# Designing a minibinder for L-2-amino-thiazoline-4-carboxylic acid hydrolase

The binder covers a mostly helical surface of L-2-amino-thiazoline-4-carboxylic acid hydrolase from Clostridia, where aromatic and aliphatic side chains lie among charged ones. All structures and binding effects here are computed rather than measured, and may be mistaken.

Target sequence: MSKIQNKPVCREAYVEKVRGAMHHRAQWLYLLLDEAKKRGADWEEIARAATSRCGCFQGAGLYEDWTDHTSLKSFAEVFADEDFKKYFDMEIVESTESSLQIKFHHCPLVAGWQAIGCSDEEISKLCDIAMDGDRNIANSCHLDFTLGDTISNGAPCCELSFRPKE

Starting 66-residue binder: VSPAAAAAAAFLLRFKAVTQQYLRESKKNGGDDDDDDGFKKLSRRTRRFLRQHRRMALRMARMLSQ

Here is the predicted structure of the unmutated complex.
């Protein structure tokens, strides 16, 4: 019996269409890694390296769009914009000049893996690997990142925290 | 047919199916085109994501169809 709960609240048509691209990306990740694993490759090392590079690309784009690099309030405007808030059903818990704390109440990546029948154990591992992307978004933006509980491990939401590096 | 060849064929069929499903869904309303008024209203982060993903999905579809 799966312990993962991941029902979205926002169901607007355009949101579901964008989530579809996220589902597809998650499914690609699983299928390629599962084949690499079956063939005895260093699948996890490969996955983390690729995901980290992707995070660096995404982080560079966010850093360029981020208007005031001294303000996490300003960072929230590019990381958790009004569209991305809907894709992940985001709840902003704290947004100050020095702290951004967000809860994701839905994860489209987890939804994509659920749709192709991944086990709870597979989803937990894939989510941990995918978070190397977020870790490298933060690093490219010169921020410290902390991950709390996750939907992939059975929690009701994912907890993300960003703070300035020293 | 070797077990490795059978496994590779099964992977390609499944990978192709999920990619083709995405491309069919993205084409239905023209929502992935640059001159779509709905696309222009999306956040910069969303537009960057969709352009990169659409480009990659089309490349993969071409590779798989050979």
């Amino acid at each position: 019996m799966s312990k993962i709960q991941n029902k979205p609240v926002c169901r607007e048509a355009y949101v579901e269409k964008v989530r579809g691209a996220m589902h597809h990306r998650a499914q690609w990740l699983y299928l390629l890694l599962d084949e690499a694993k079956k063939r005895g490759a260093d699948w996890e090392e490969i996955a983390r390296a690729a995901t980290s590079r992707c995070g660096c690309f995404q982080g560079a784009g966010l850093y360029e769009d981020w208007t005031d690099h001294t303000s996490l309030k300003s960072f929230a405007e590019v990381f958790a914009d009004e569209d991305f808030k809907k894709y992940f059903d985001m709840e902003i818990v704290e947004s100050t000049e020095s702290s951004l704390q967000i809860k994701f109440h839905h994860c489209p990546l987890v939804a994509g893996w659920q749709a192709i029948g991944c086990s709870d154990e597979e989803i937990s591992k894939l989510c941990d690997i995918a978070m190397d992307g977020d870790r490298n978004i933060a690093n490219s933006c010169h921020l410290d990142f902390t991950l709390g509980d996750t939907i992939s491990n059975g929690a009701p939401c994912c907890e993300l925290s960003f703070r300035p590096k020293e | 047919v070797s077990p490795a060849a059978a496994a590779a064929a099964a992977f390609l069929l499944r990978f192709k199916a999920v990619t083709q499903q995405y491309l069919r869904e993205s084409k239905k309303n023209g929502g992935d085109d640059d001159d779509d008024d709905g696309f222009k209203k999306l956040s910069r982060r969303t537009r960057r994501f969709l352009r990169q993903h659409r480009r990659m999905a089309l490349r993969m579809a071409r590779m798989l169809s050979q």

At the start, the binder's first helix lies along target H24, W28, L31 and L32. Its third helix runs from target D65, F84 and Y87 back toward W28. Each candidate mutates the current lead and is compared with it, and mutations carry forward only when a candidate takes the lead.

## Candidate 1

What happens to predicted affinity when V18L/G31L/D34E is introduced into the binder?

Prediction: Affinity rises, and this becomes the current lead.

In the binder's loop, G31 only grazes target K17, whereas leucine supplies a side chain that rests against it. Binder L18 trades valine's packing on target H24 for a backbone hydrogen bond, binder T19 loses its contacts with that histidine, and position 34 stays clear of the target. The added loop packing is a plausible cause, though the mutations arrive together.

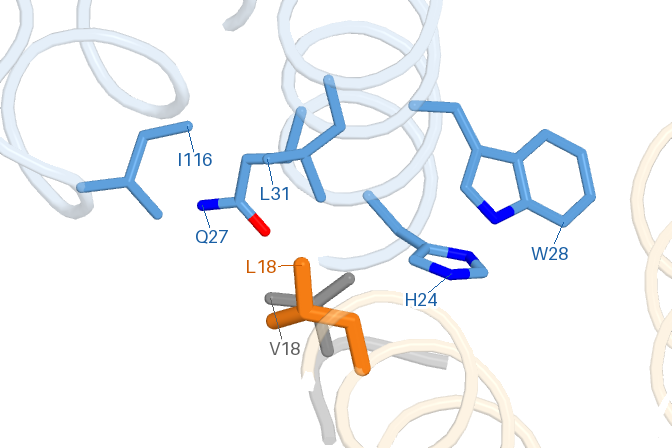
V18L near target H24, W28 and L31, with the old side chain gray, the new one orange and target residues blue. Dashes in these pictures mark polar contacts in a single prediction; the text follows the consensus of the predictions, so the two can differ.

## Candidate 2

Does R14H improve modelled binding to the target?

Prediction: No, it is roughly neutral, and the mutation is not kept.

Histidine preserves the first helix's packing against target L31 but loses arginine's hydrogen bond to the backbone of target I116. That bond appears dispensable.

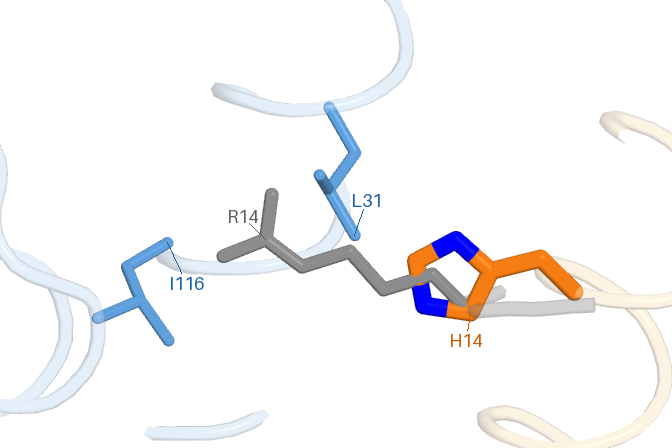
R14H beside target L31 and I116.

## Candidate 3

What is the expected affinity change for T19L/R48H/A57M?

Prediction: A decrease.

Binder H48, shorter than arginine and mostly uncharged, loses the salt bridge to target D65. Binder L19 gives up a hydrogen bond to target W28, while binder M57 adds packing against target H24. The broken charge pair may be responsible, but it is not tested alone.

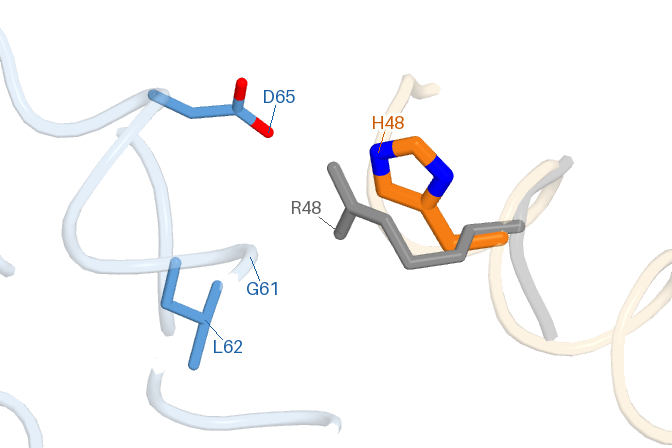
R48H beside target G61, L62 and D65.

## Candidate 4

What would you expect if A7E/Y22F/H53S were applied to the binder?

Prediction: Probably stronger binding. This becomes the current lead.

Binder S53 gives up histidine's broad contacts around target H24 and hydrogen-bonds to target R25. Binder F22 now reaches target W28, and binder Q21 and E25 engage the target histidine. Binder E7 stays at the fringe. Trimming positions 22 and 53 may let the first helix settle more closely.

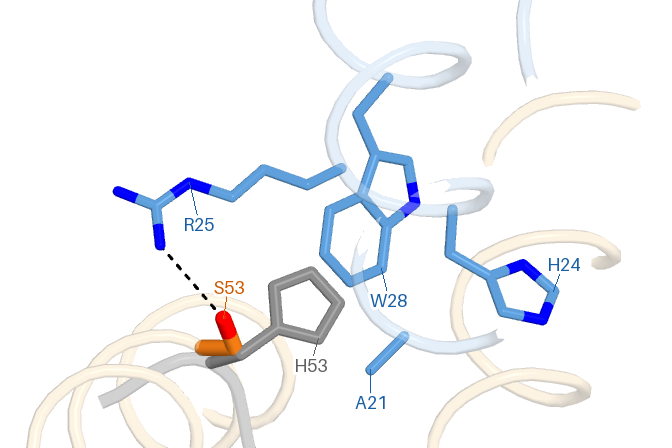
H53S among target A21, H24, R25 and W28.

## Candidate 5

Does L31I/L42V/R44I sacrifice predicted binding strength?

Prediction: Yes, a great deal of it.

At the start of the binder's third helix, I44 cannot reproduce arginine's salt bridge to target D65. Binder I31 also loses hold of target K17 and V18, although binder V42 still meets target Y14. Either loss could matter.

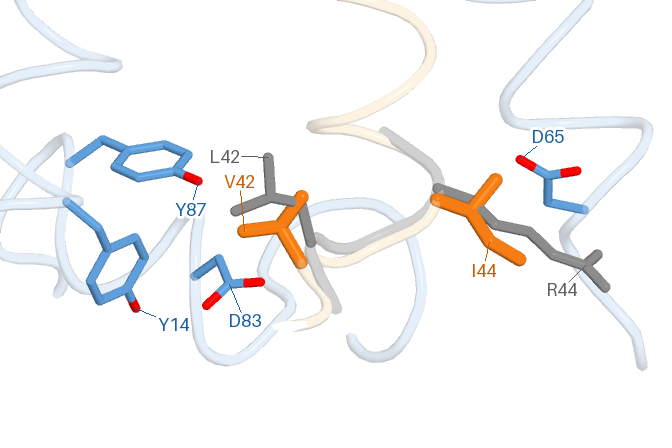
L42V/R44I with target Y14, D65, D83 and Y87.

## Candidate 6

Does F15W reduce the binder's computed affinity?

Prediction: Yes, it reduces it.

Tryptophan touches the same target W28, L31 and L32 as phenylalanine, but neighbouring binder F11 loses contact with target L31. The larger ring may crowd a patch that is already well filled.

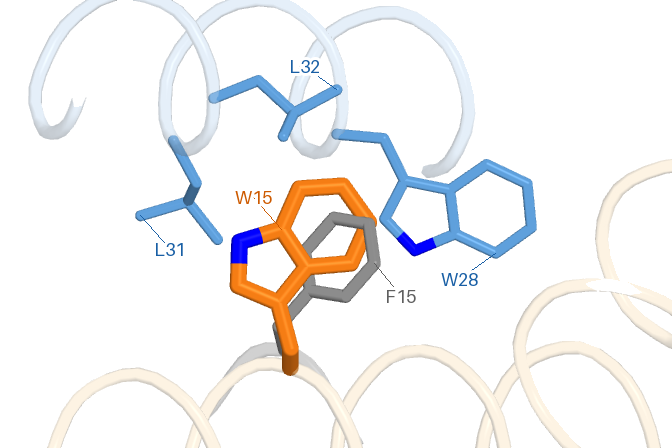
F15W against target W28, L31 and L32.

## Candidate 7

What happens to predicted affinity when K41E/L42I/R44Y is introduced?

Prediction: Affinity falls sharply.

No reliable binding arrangement emerges, so only the old contacts offer clues. Tyrosine removes the charge that pairs binder R44 with target D65, and K41E puts an acid near target D83. Both could disfavor this acidic region, while L42I reshapes the side chain facing target Y14.

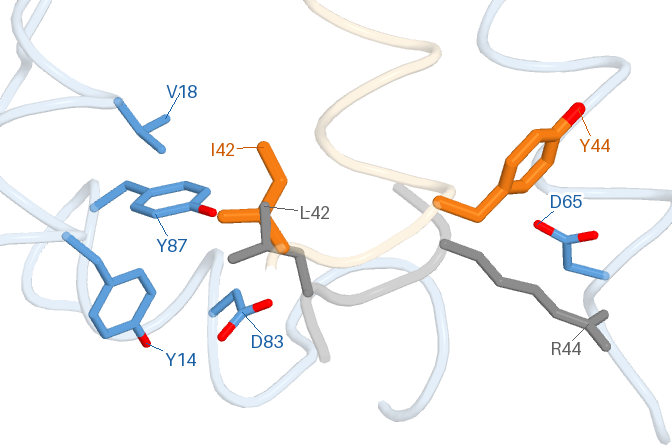
L42I/R44Y with target Y14, D65 and D83.

## Candidate 8

Does T46E improve modelled binding?

Prediction: No, it makes binding much worse.

In the third helix, binder T46 nestles against target V18 and Y87 and hydrogen-bonds to the tyrosine. With glutamate, the binder cannot be placed with confidence. A longer, charged side chain probably fits this partly nonpolar niche poorly.

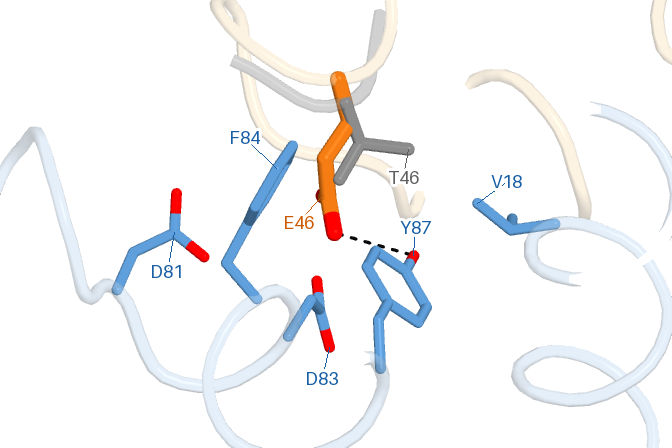
T46E among target V18, D83, F84 and Y87.

## Candidate 9

What is the expected affinity change for T19V?

Prediction: A large increase, making this the current lead.

Valine replaces threonine's hydroxyl with a methyl group, losing the hydrogen bond to target W28 and only brushing its ring. Elsewhere, binder Q52 gains packing against target F57, and binder M56 against target R25. A small nonpolar residue may help the helices seat together, but the local contacts do not explain so large a gain.

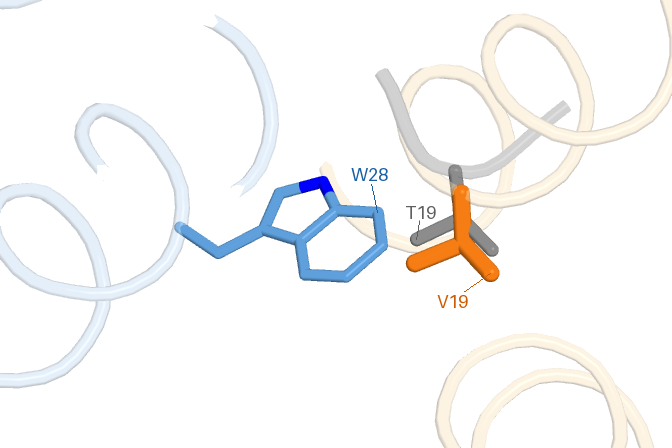
T19V beside target W28.

## Candidate 10

What would you expect from applying L18M/R48M/F49V?

Prediction: Much weaker binding, most likely.

Binder M48 loses arginine's salt bridge to target D65 and hydrogen bond to the backbone of target G61. Binder V49 touches target R25 and F84 but no longer covers A21 and M22 as the aromatic ring does. Binder position 18 loses only faint contacts, so the third-helix mutations seem the likelier causes.

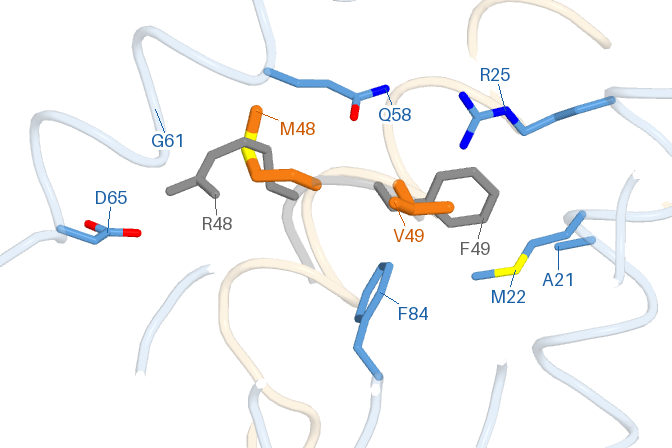
R48M/F49V with target A21, M22, R25, G61 and D65.

## Candidate 11

Does F15G sacrifice predicted binding strength?

Prediction: Yes, severely.

Glycine removes the ring that covers target W28 and L32, and binder F11 and A57 also lose packing. Uncovering this hydrophobic patch probably drives the drop, and glycine may loosen the first helix too.

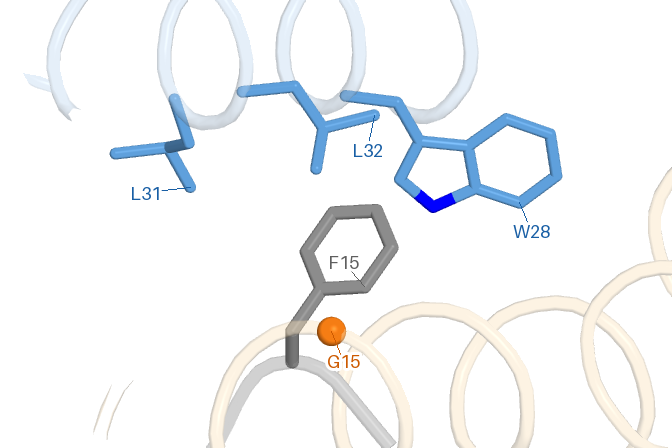
F15G beside target W28, L31 and L32.

## Candidate 12

Does E25Q/L42V/R44I reduce computed affinity?

Prediction: Yes, greatly.

Binder Q25 loses the hydrogen bond to target H24, and binder I44 the salt bridge to target D65. Binder V42 stays against target Y14. Candidate 5 shares L42V/R44I, which casts suspicion on that pair without isolating either member.

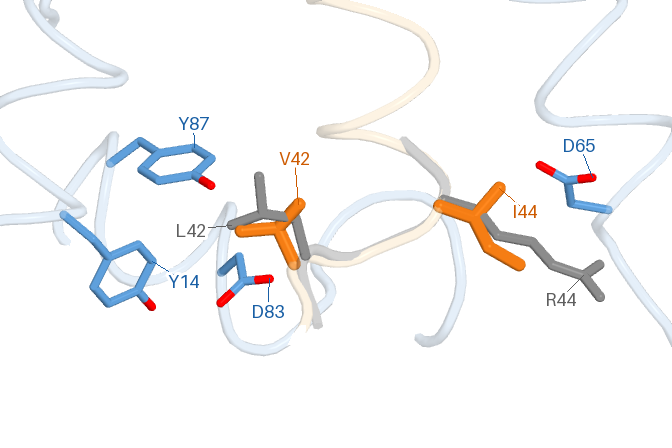
L42V/R44I near target Y14, D65 and Y87.

## Candidate 13

What happens to predicted affinity with F11M/L31I/R45N?

Prediction: Affinity falls steeply.

The binder shifts on the target. Its N45 finds new hydrogen bonds, to target D81 and the V78 backbone, but loses arginine's packing against target L62 and F79. Binder M11 leaves the target's L31 and L32 for R39, and binder I31 loses target V18. The new polar contacts apparently cannot repay the lost packing.

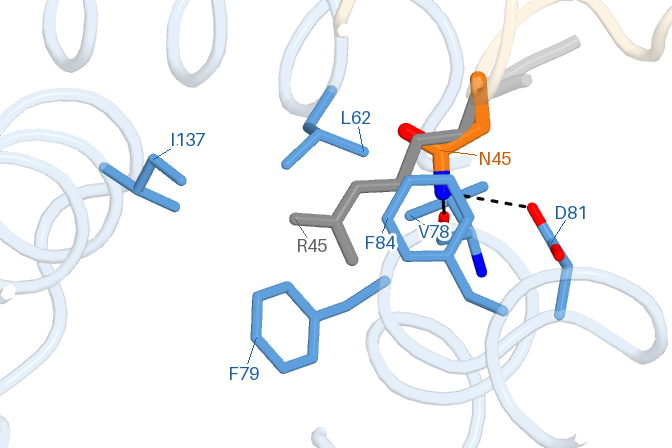
R45N among target L62, V78, F79, D81 and F84.

## Candidate 14

Does T46N improve modelled binding?

Prediction: No, it makes binding far worse.

As with glutamate, no dependable complex emerges. Asparagine is neutral, so charge alone cannot explain both results. The niche at target V18 and Y87 seems to favor threonine's compact pairing of a methyl and a hydroxyl.

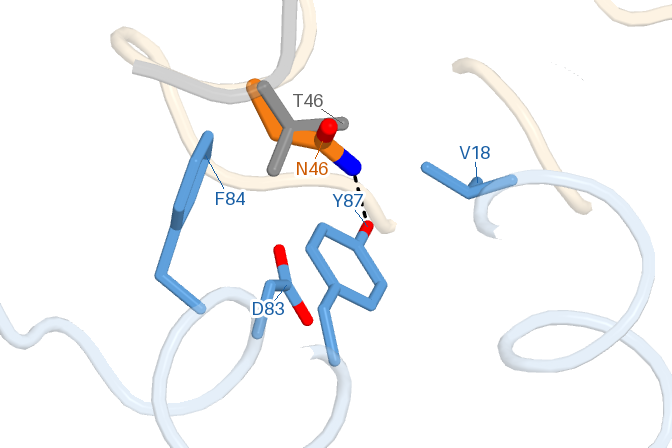
T46N among target V18, D83, F84 and Y87.

## Candidate 15

What is the expected affinity change for L31A in the binder?

Prediction: A large decrease.

Alanine falls short of target K17 and V18, and binder E25 loses its hydrogen bond to target H24. This single mutation shows that the loop leucine matters in the model, probably by anchoring the loop through nonpolar contact.

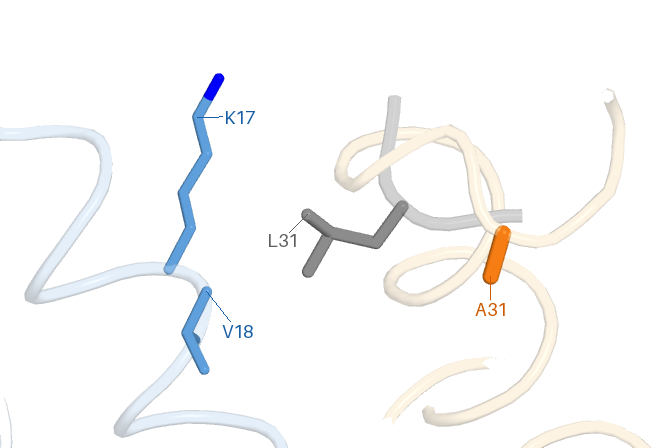
Binder L31A beside target K17 and V18.

## Candidate 16

What would you expect if F11P were applied?

Prediction: Likely weaker binding.

Proline keeps contact with target E35 but loses the ring's packing against target L31 and L32. It may also distort the first helix. Added packing by binder S53 and M56 does not appear to compensate.

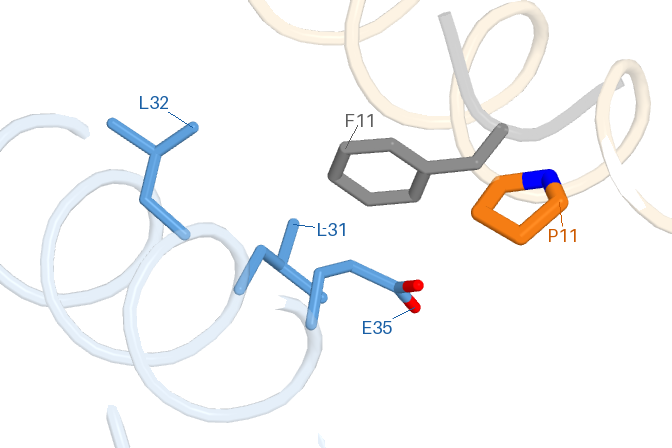
F11P beside target L31, L32 and E35.

## Candidate 17

Does V19F/E25Q/Q52F sacrifice predicted binding strength?

Prediction: Yes, heavily.

The new rings find partners: binder F19 meets target W28, and binder F52 meets target C54 and F57. However, hydrogen bonds from binder positions 25, 52 and 53 to target H24, Q58 and R25, respectively, disappear. The extra bulk may disturb the surrounding fit.

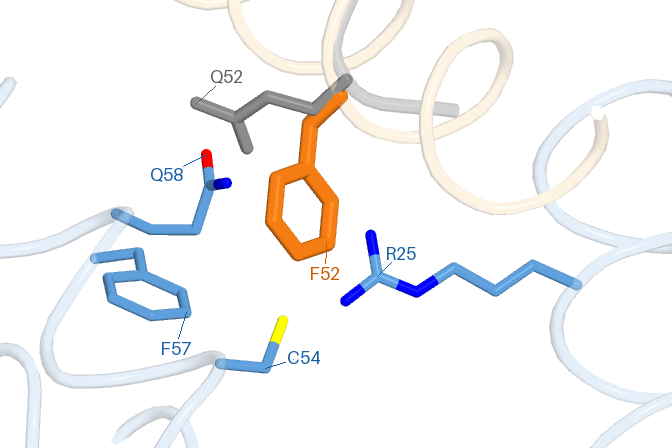
Q52F among target R25, C54, F57 and Q58.

## Candidate 18

Does V19I/T46E/M56L reduce computed affinity?

Prediction: Yes, by a wide margin.

The binder's placement is too uncertain to read new contacts. T46E does similar damage alone in candidate 8 and could account for this result, so little can be learned about V19I or M56L.

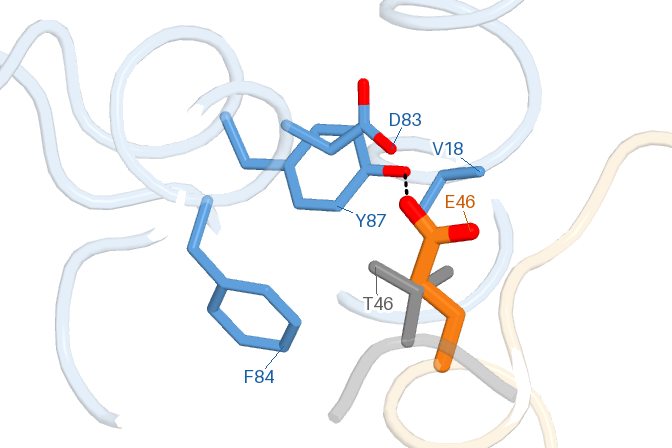
T46E near target V18, D83, F84 and Y87.

## Candidate 19

What happens to predicted affinity when V19M/N29W/S53Y is introduced?

Prediction: Affinity drops substantially.

Binder M19 and Y53 both press against target H24, and the tyrosine hydrogen-bonds to it, while binder W29 keeps the contact with target K17. Serine's hydrogen bond to target R25 is lost, as is binder E25's to target H24. Crowding around the histidine is a reasonable inference, consistent with candidate 4.

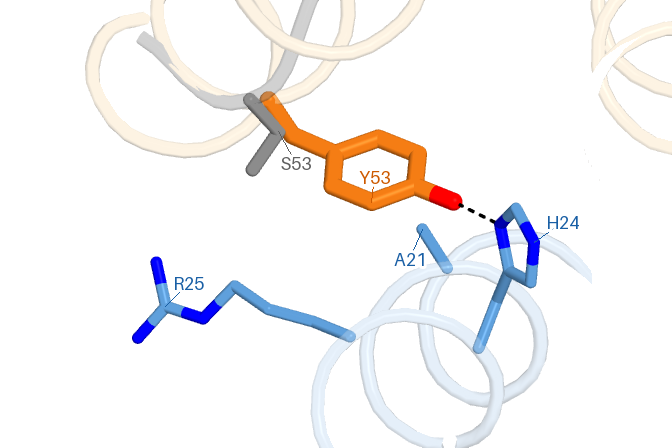
S53Y beside target A21, H24 and R25.

## The best design

Candidate 9 is the best overall. It carries A7E/V18L/T19V/Y22F/G31L/D34E/H53S and is predicted to bind far better than the starting design.

Final sequence: VSPAAAEAAAFLLRFKALVQQFLRESKKNGLDDEDDDGFKKLSRRTRRFLRQSRRMALRMARMLSQ

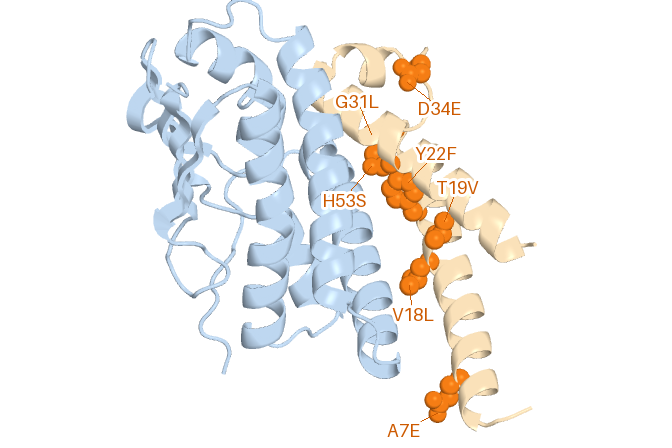
The final complex, with the target pale blue, the binder pale orange and side chains that differ from the start as orange spheres.

## What this target wants from a binder

The predictions favor phenylalanines at binder positions 11 and 15 over the target's W28, L31 and L32 patch, a leucine at binder 31 against target K17 and V18, and a threonine at binder 46 beside target Y87. At binder 19, they prefer valine to threonine. Single mutations support each of these choices.

With less certainty, because the mutations come in groups, they favor arginines at binder 44 and 48 to pair with target D65, and the broad packing of binder R45 and F49. Around target H24 and R25, they favor binder F22, a hydrogen-bonding E25 and a small, polar S53.

In the binder, the predictions argue against glutamate or asparagine at 46, glycine or tryptophan at 15, proline at 11 and a shortened side chain at 31. Removing the positive charges at 44 and 48, or adding bulk at 19 and 53, also looks risky, even where the larger side chains make new contacts.